Interviewer: The target is a bacterial arsenate reductase, ArsC: MPSLSDLFKNDTNIPKPIDSKHEKGSLEESIPSSGKKRVLFICTGNSVRSQMAEALLKSLGAEHFEAYSAGITPAGVHRLTKQVMGEIGISMEGHQSQHVNEYADMDFDYVIPLCEVAALSCPDFPGSPHRINWYIDDPIRVFGDDERKLMAFRITRNILKNKIHTFIQENS

The starting binder is a nanobody: QVQLQESGGGLVQPGGSLRLSCAASGSTFSNLDFGWYRQPPGKQREWVATINFFGVIKYADSVKGRFAISRDNAKNTVYLQMNDLKPEDTAVYYCNAADDRKVSWGQGTQVTVSS

The predicted pose of the binder on its target:
Amino acid sequence: MPSLSDLFKNDTNIPKPIDSKHEKGSLEESIPSSGKKRVLFICTGNSVRSQMAEALLKSLGAEHFEAYSAGITPAGVHRLTKQVMGEIGISMEGHQSQHVNEYADMDFDYVIPLCEVAALSCPDFPGSPHRINWYIDDPIRVFGDDERKLMAFRITRNILKNKIHTFIQENS
Amino acid sequence: QVQLQESGGGLVQPGGSLRLSCAASGSTFSNLDFGWYRQPPGKQREWVATINFFGVIKYADSVKGRFAISRDNAKNTVYLQMNDLKPEDTAVYYCNAADDRKVSWGQGTQVTVSS
Repeated sequence: MPSLSDLFKNDTNIPKPIDSKHEKGSLEESIPSSGKKRVLFICTGNSVRSQMAEALLKSLGAEHFEAYSAGITPAGVHRLTKQVMGEIGISMEGHQSQHVNEYADMDFDYVIPLCEVAALSCPDFPGSPHRINWYIDDPIRVFGDDERKLMAFRITRNILKNKIHTFIQENS
Repeated sequence: QVQLQESGGGLVQPGGSLRLSCAASGSTFSNLDFGWYRQPPGKQREWVATINFFGVIKYADSVKGRFAISRDNAKNTVYLQMNDLKPEDTAVYYCNAADDRKVSWGQGTQVTVSS
């Protein structure tokens, strides 16, 4: 069976899209329309997993989705998150971490917790969003040297890329 | 399972200060994220501040510039310094501790800001 790293071996050879769909202005990506579905990703720190998921959905699913992320104990975007997302041509510039309560009054179509505490700690959002649980191990807590940590971030990114790709196909 | 005990609440006049403490036991303190939350009378519990295991801090807008969260890993204690207190800060204050799998709550300490 191919490992997760085998699933993405050729992703490092994908031409870097200078604009991950359209690096032009952000006007089309920011059109305030009820035609796009709003998706909130939540993890503990909003540093790694939910940031990757937000960025992936923004890059791959902008035609149909608006992506957001938050955390329970927000801690800023991790430098290795920026690094591994940059390896596949996705800039994390302008991404911030915020507490999930900053979004408590917002209407979402989907809420996707990425860990058990995120699932348990979600506020009751208006509009009864679809809940989808994607429990993914936190790579920030992997023990080892820098190379082992970097590999854990890459594996997490690749898992999320697959989940986002499938999500877009099934919910567009 | 971590156990949490808040202390330091009380009655204070507007403009005054209090320092809350949250003593933790029963688990590895340095690996946990901590938060302060409050429940005003008749309202839902609301977020005040968080400090993660690396020491990264975030505040709710309503307390920014007046409150300061800190942690002392040697004493297994989290603090909330509350300055320039206002009547709307009146609430039961709770600390919590979390990792990816579990969250634990203290019993709370009452803060009353009244003339």

Where do they meet?

Designer: All structures and binding effects here are computed; none is measured. Numbering runs sequentially along each chain, without an antibody scheme. The nanobody's CDR1 and CDR2 loops meet the target's Thr73 to Ala75 stretch, Ile140 and Arg141. CDR3 reaches target Thr44, Arg49 and Cys115 to Val117, while the framework lies against target His99.

Interviewer: Would the nanobody swaps Phe53Ile, Lys58Ile and Asp100Tyr strengthen its grip?

Designer: No, the predicted grip is far weaker. In the starting design, CDR3's Asp100 forms a salt bridge with target Arg49 and a hydrogen bond to Thr44. Tyrosine is bulkier and lacks the charge. In CDR2, Phe53 rests against target Arg141 and Lys58 against Pro74. The variant has no reliable pose, so its contacts cannot apportion blame.

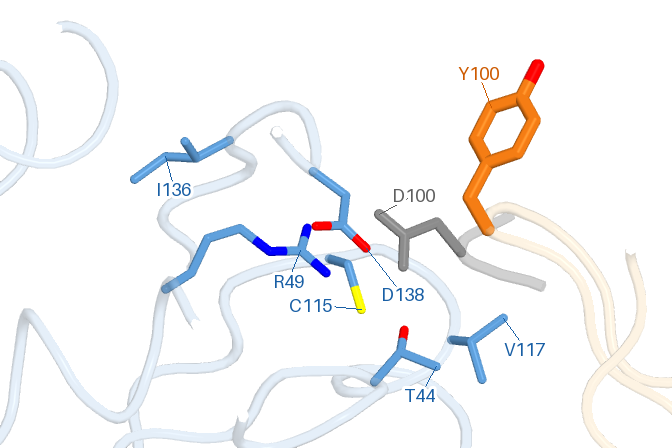
Asp100Tyr on the earlier pose near target Thr44, Arg49 and Cys115, with the old side chain gray, the new orange and target residues blue. These views use one predicted model apiece and draw its polar contacts as dashes; the description keeps to bonds found in a majority of the models.

Interviewer: Consider Lys58Gly with Asp99Asn. Does that raise, lower or preserve binding?

Designer: It lowers predicted binding sharply, and the pose moves. Glycine gives up Lys58's contact with target Pro74, while CDR3 position 99 only grazes the target with either residue. The missing lysine side chain is the likelier cause.

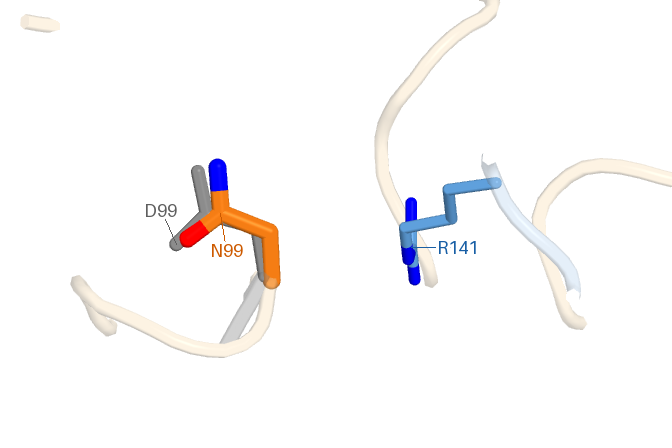
Asp99Asn near target Arg141, with the old binder on the new pose.

Interviewer: Does the Phe34Leu, Phe53Leu and Val56Pro variant bind more tightly or more loosely than the running best?

Designer: Much more loosely, by prediction. CDR1 position 34 loses its faint touch on target Thr73, and Leu53 only brushes Arg141, where the ring lay against it. In the shifted pose, Pro56 keeps valine's contact with target Ala75, and nanobody Asn52 joins it there. Losing the ring may matter, though proline could also distort CDR2.

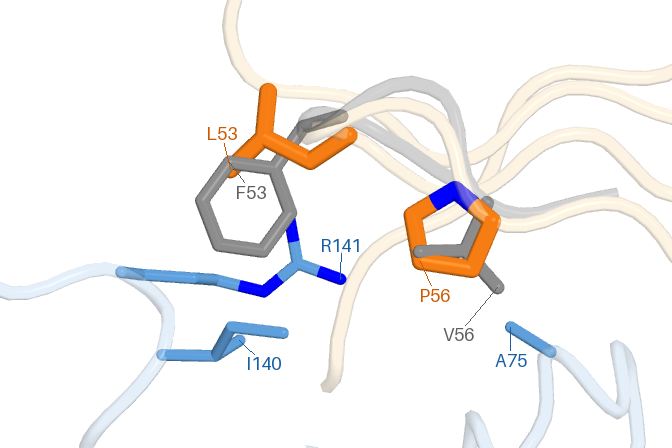
Val56Pro and Phe53Leu near target Ala75, Ile140 and Arg141.

Interviewer: Would Asp33Thr with Phe53Met tighten the hold?

Designer: No, the modelled hold is far weaker, with no dependable pose. CDR1's Asp33 hydrogen-bonds to target Thr73 and sits snugly against it. Threonine removes the carboxylate, and methionine replaces the flat ring beside target Arg141 with a flexible chain. Either could be costly.

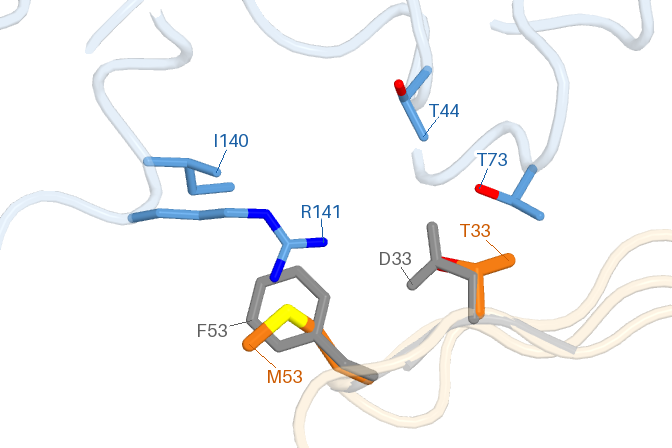
Asp33Thr and Phe53Met on the earlier pose near target Thr73 and Arg141.

Interviewer: Take Asp33His with Phe54Trp. Does binding rise, fall or hold?

Designer: It is predicted to fall steeply. Histidine puts a ring where the small acid met target Thr73, and tryptophan enlarges the CDR2 side chain against target Ile140. Crowding is plausible, but the pose is too uncertain to show it.

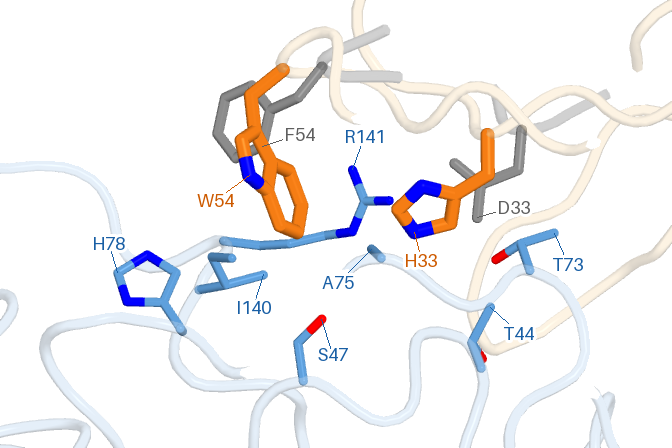
Asp33His and Phe54Trp near target Thr73, Ala75 and Ile140.

Interviewer: Is the Asn31Arg and Asp100Gly variant tighter or looser?

Designer: Far looser in the prediction, and without a settled pose. CDR1's Asn31 makes a backbone hydrogen bond to target Arg141, so arginine here could bring like charges together. Glycine cannot pair with target Arg49, and may loosen the backbone that hydrogen-bonds to target Glu116 and Val117.

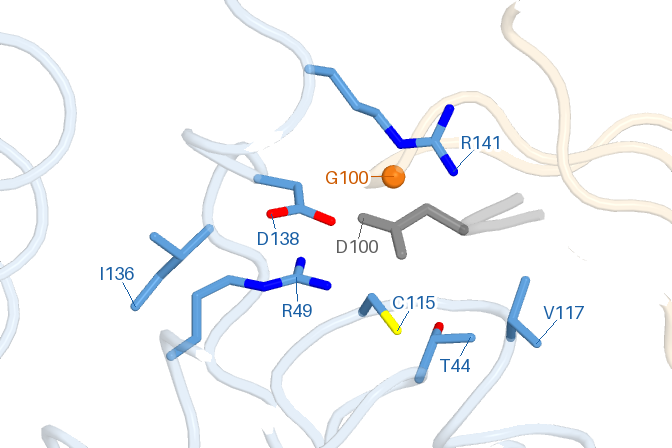
Asp100Gly near target Thr44, Arg49 and Val117.

Interviewer: Would Thr50Pro, Lys58Val and Arg101Lys improve the grip?

Designer: No, the computed grip weakens greatly. CDR2's Thr50 leans on target Thr73, and proline could disturb its strand. Valine shortens the side chain that met target Pro74. CDR3's Arg101 makes only glancing contact, and lysine keeps its charge. No trustworthy pose emerges to separate these effects.

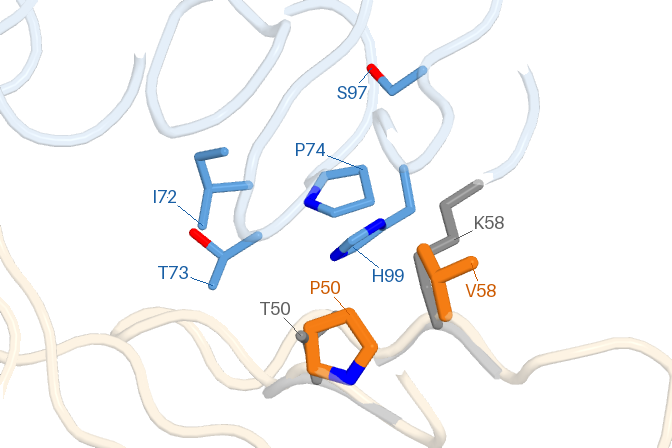
Thr50Pro and Lys58Val on the earlier pose near target Thr73, Pro74 and Ser97.

Interviewer: Consider Asn31Tyr with Asp33Pro. What happens to binding?

Designer: Predicted binding drops heavily, again without a reliable pose. Proline's side chain cannot hydrogen-bond to target Thr73, and it constrains the CDR1 backbone close to the bond between position 31 and target Arg141. Tyrosine's own effect is unknown.

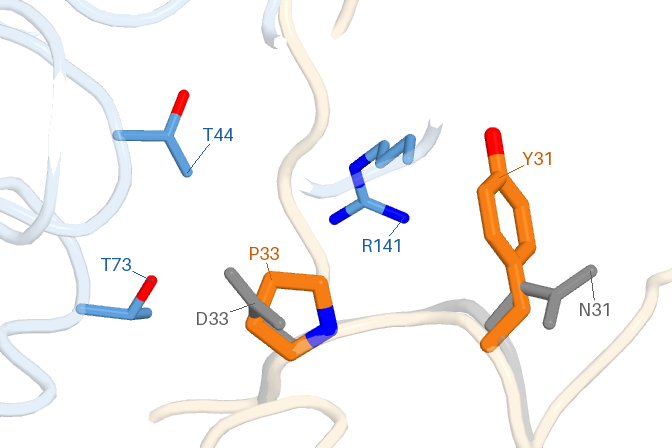
Asp33Pro and Asn31Tyr on the earlier pose near target Thr73 and Arg141.

Interviewer: Does Asn52Ser with Asp100Val bind more tightly or more loosely?

Designer: Far more loosely, the prediction says, and the placement is uncertain. CDR2's Asn52 only skims target Thr73 and Ala75, whereas valine at 100 forfeits the charge facing target Arg49. Large, tiny and branched replacements for Asp100 all accompany steep losses, which suggests the acid matters, although none comes alone.

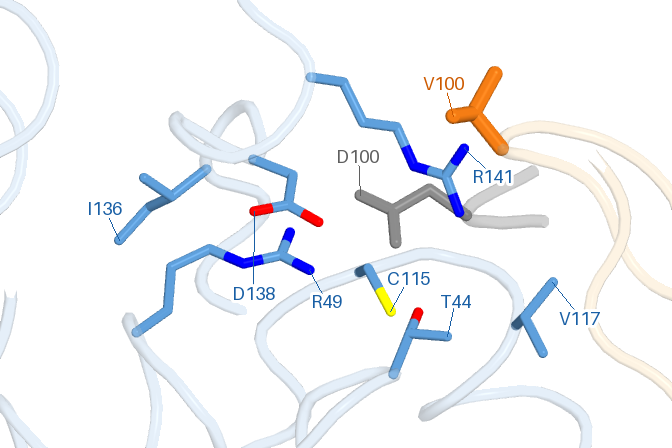
Asp100Val on the earlier pose near target Thr44, Arg49 and Cys115.

Interviewer: Would Asn31Glu with Val103Met strengthen the grip?

Designer: Yes, it strengthens predicted binding, and this variant becomes the running best. Glu31 keeps the backbone hydrogen bond to target Arg141, and its negative charge may suit that neighbor. In CDR3, Val103 scarcely reached target Val117, but the longer methionine packs against it. Either swap, or both, could supply the gain.

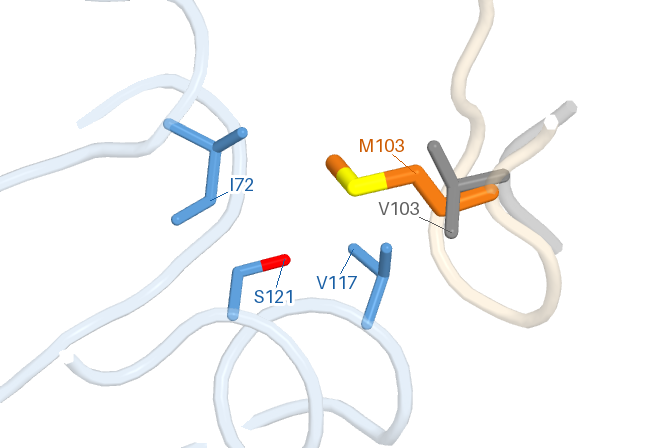
Val103Met near target Ile72, Val117 and Ser121.

Interviewer: Take Phe54Leu with Lys102Ser. Does that raise, lower or preserve binding?

Designer: It raises predicted binding, so both swaps join the running best. The contacts don't explain why. Leu54 touches target Ile140 less than phenylalanine did, and CDR3 position 102 just grazes target Val117 before and after.

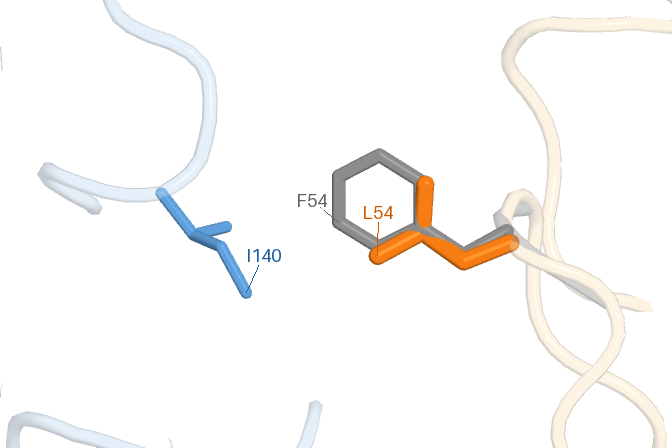
Phe54Leu beside target Ile140.

Interviewer: Is the Thr50Met and Lys58Ile variant tighter or looser than that running best?

Designer: Much looser, as modelled. Met50 still lies against target Thr73, and Ile58 meets Pro74 and Ala75. As the pose shifts, nanobody Leu54 also gains packing on target Ile140, and Met103 on Ile72. But in the running best, Lys58 hydrogen-bonds to the backbone of target Ser97, which isoleucine cannot do. Extra hydrophobic contact apparently fails to offset that loss, or the added bulk at 50.

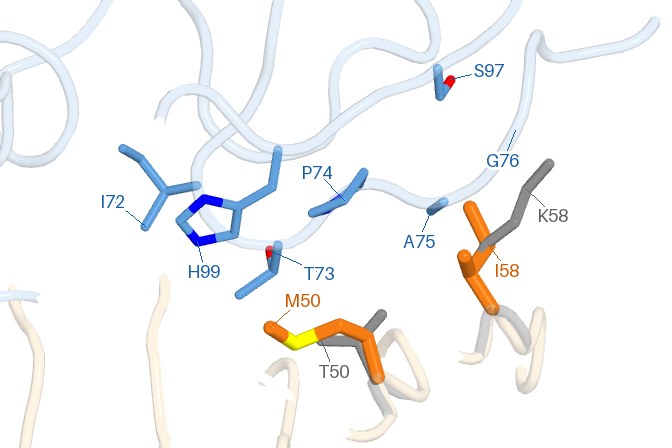
Thr50Met and Lys58Ile near target Thr73, Pro74 and Ser97.

Interviewer: Would Asp33Tyr, Phe53Tyr and Lys58Trp make the hold firmer?

Designer: No, the expected hold is far weaker. In the running best, Asp33 has a salt bridge with target Arg141 as well as its hydrogen bond to Thr73. Tyr33 loses both and lies against target Thr44, Gly45 and Ala75. Tyr53 keeps target Ile140 but loses Arg141, and Trp58 leaves target Pro74 and Ser97 for Gly76. The shifted nanobody also loses the contacts made by Glu31 and Val56, and brings its Arg101 near the like-charged target Arg141.

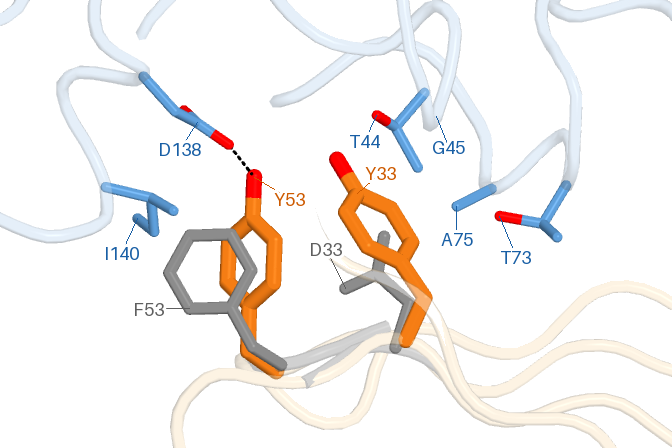
Asp33Tyr and Phe53Tyr near target Thr44, Thr73 and Ile140.

Interviewer: Consider Asp33Glu with Asn52Ser. Which way does binding go?

Designer: Far down, by prediction. Glu33 keeps the salt bridge with target Arg141 and packs against Thr44 and Thr73, but the hydrogen bond to Thr73 disappears. The pose moves, bringing nanobody Leu54 against target Ile140. Ser52 stays as peripheral as asparagine. I infer that charge alone is insufficient at 33 and aspartate's shorter reach matters, though Asn52Ser could contribute.

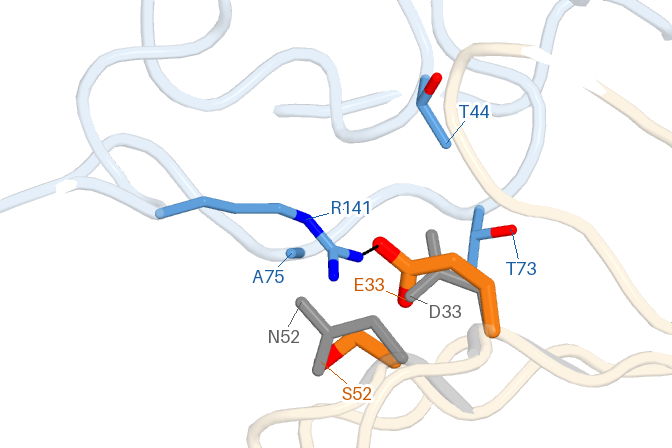
Asp33Glu and Asn52Ser near target Thr73, Ala75 and Arg141.

Interviewer: Does Asp99Asn with Met103Ile bind more tightly or more loosely?

Designer: Neither; it is predicted to bind about as well, so the running best stands. Despite a shift in pose, Ile103 packs against target Val117 as methionine did, and Asn99 remains marginal. Position 103 seems to accept either hydrophobic residue. This also points further toward Lys58Gly as the cause of the earlier loss involving Asp99Asn.

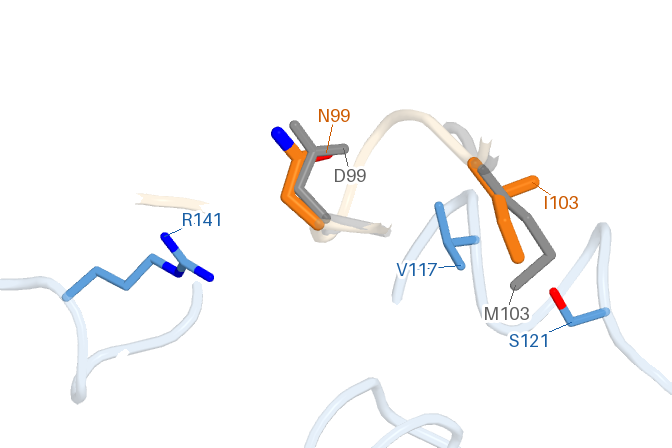
Met103Ile and Asp99Asn near target Val117, Ser121 and Arg141.

Interviewer: Would Ile57Thr, Ala98Val and Asp99Asn strengthen the grip?

Designer: Yes, the predicted grip strengthens, and all three enter the running best. CDR3's Ala98 hardly reached target Val117, whereas valine, in a shifted pose, packs against both Val117 and Ile72. CDR2 position 57 has no consistent target contact either way, and 99 still only skims Thr44 and Val117. Filling space between hydrophobic residues is the likeliest explanation, but Ala98Val is not isolated.

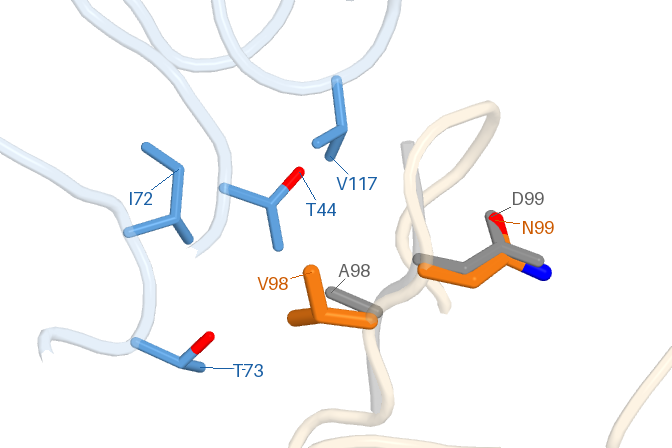
Ala98Val and Asp99Asn near target Thr44, Ile72 and Val117.

Interviewer: Which design is best overall?

Designer: That one, carrying Asn31Glu, Phe54Leu, Ile57Thr, Ala98Val, Asp99Asn, Lys102Ser and Val103Met. It is predicted to bind far better than the start, with a confidently modelled interface. Its framework also meets the target's N-terminal stretch: Gln44 against target Lys9 and Asn10, Arg45 against Pro2 and Leu7, and Trp105 against Met1 and Leu7.

Its sequence is: QVQLQESGGGLVQPGGSLRLSCAASGSTFSELDFGWYRQPPGKQREWVATINFLGVTKYADSVKGRFAISRDNAKNTVYLQMNDLKPEDTAVYYCNAVNDRSMSWGQGTQVTVSS

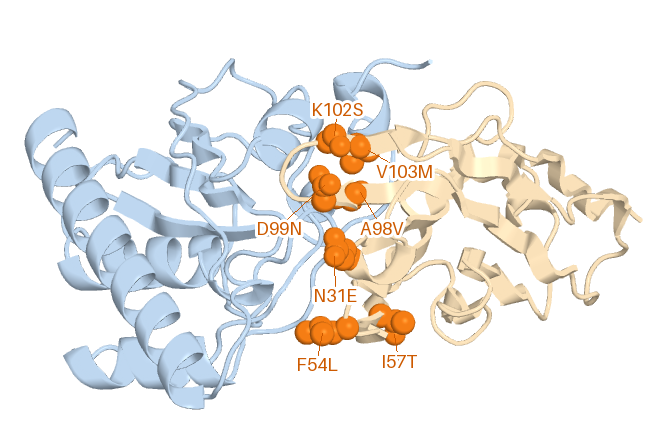
The final complex, with the target pale blue, the binder pale orange and side chains that differ from the start as orange spheres.

Interviewer: What does this target want from a binder?

Designer: The predictions favor keeping the polar anchors: Asp33 for target Thr73 and Arg141, Asp100 for target Arg49 and Thr44, and Lys58 for target Pro74 and Ser97. They also favor retaining Phe53 against target Ile140 and Arg141, and the compact Thr50 and Val56 along the Thr73 to Ala75 stretch. Framework Tyr37 and Trp47 hold target His99, though neither is varied.

The apparent room for improvement lies around target Ile72 and Val117, with valine at nanobody position 98 and methionine or isoleucine at 103. Glutamate fits at 31, leucine at 54, and 99 seems not to need its charge. The predictions disfavor prolines in the CDR1 and CDR2 contact positions, bulky replacements for the anchors, and trading a well-placed hydrogen bond for extra packing. Because every variant combines swaps, these preferences remain inferences.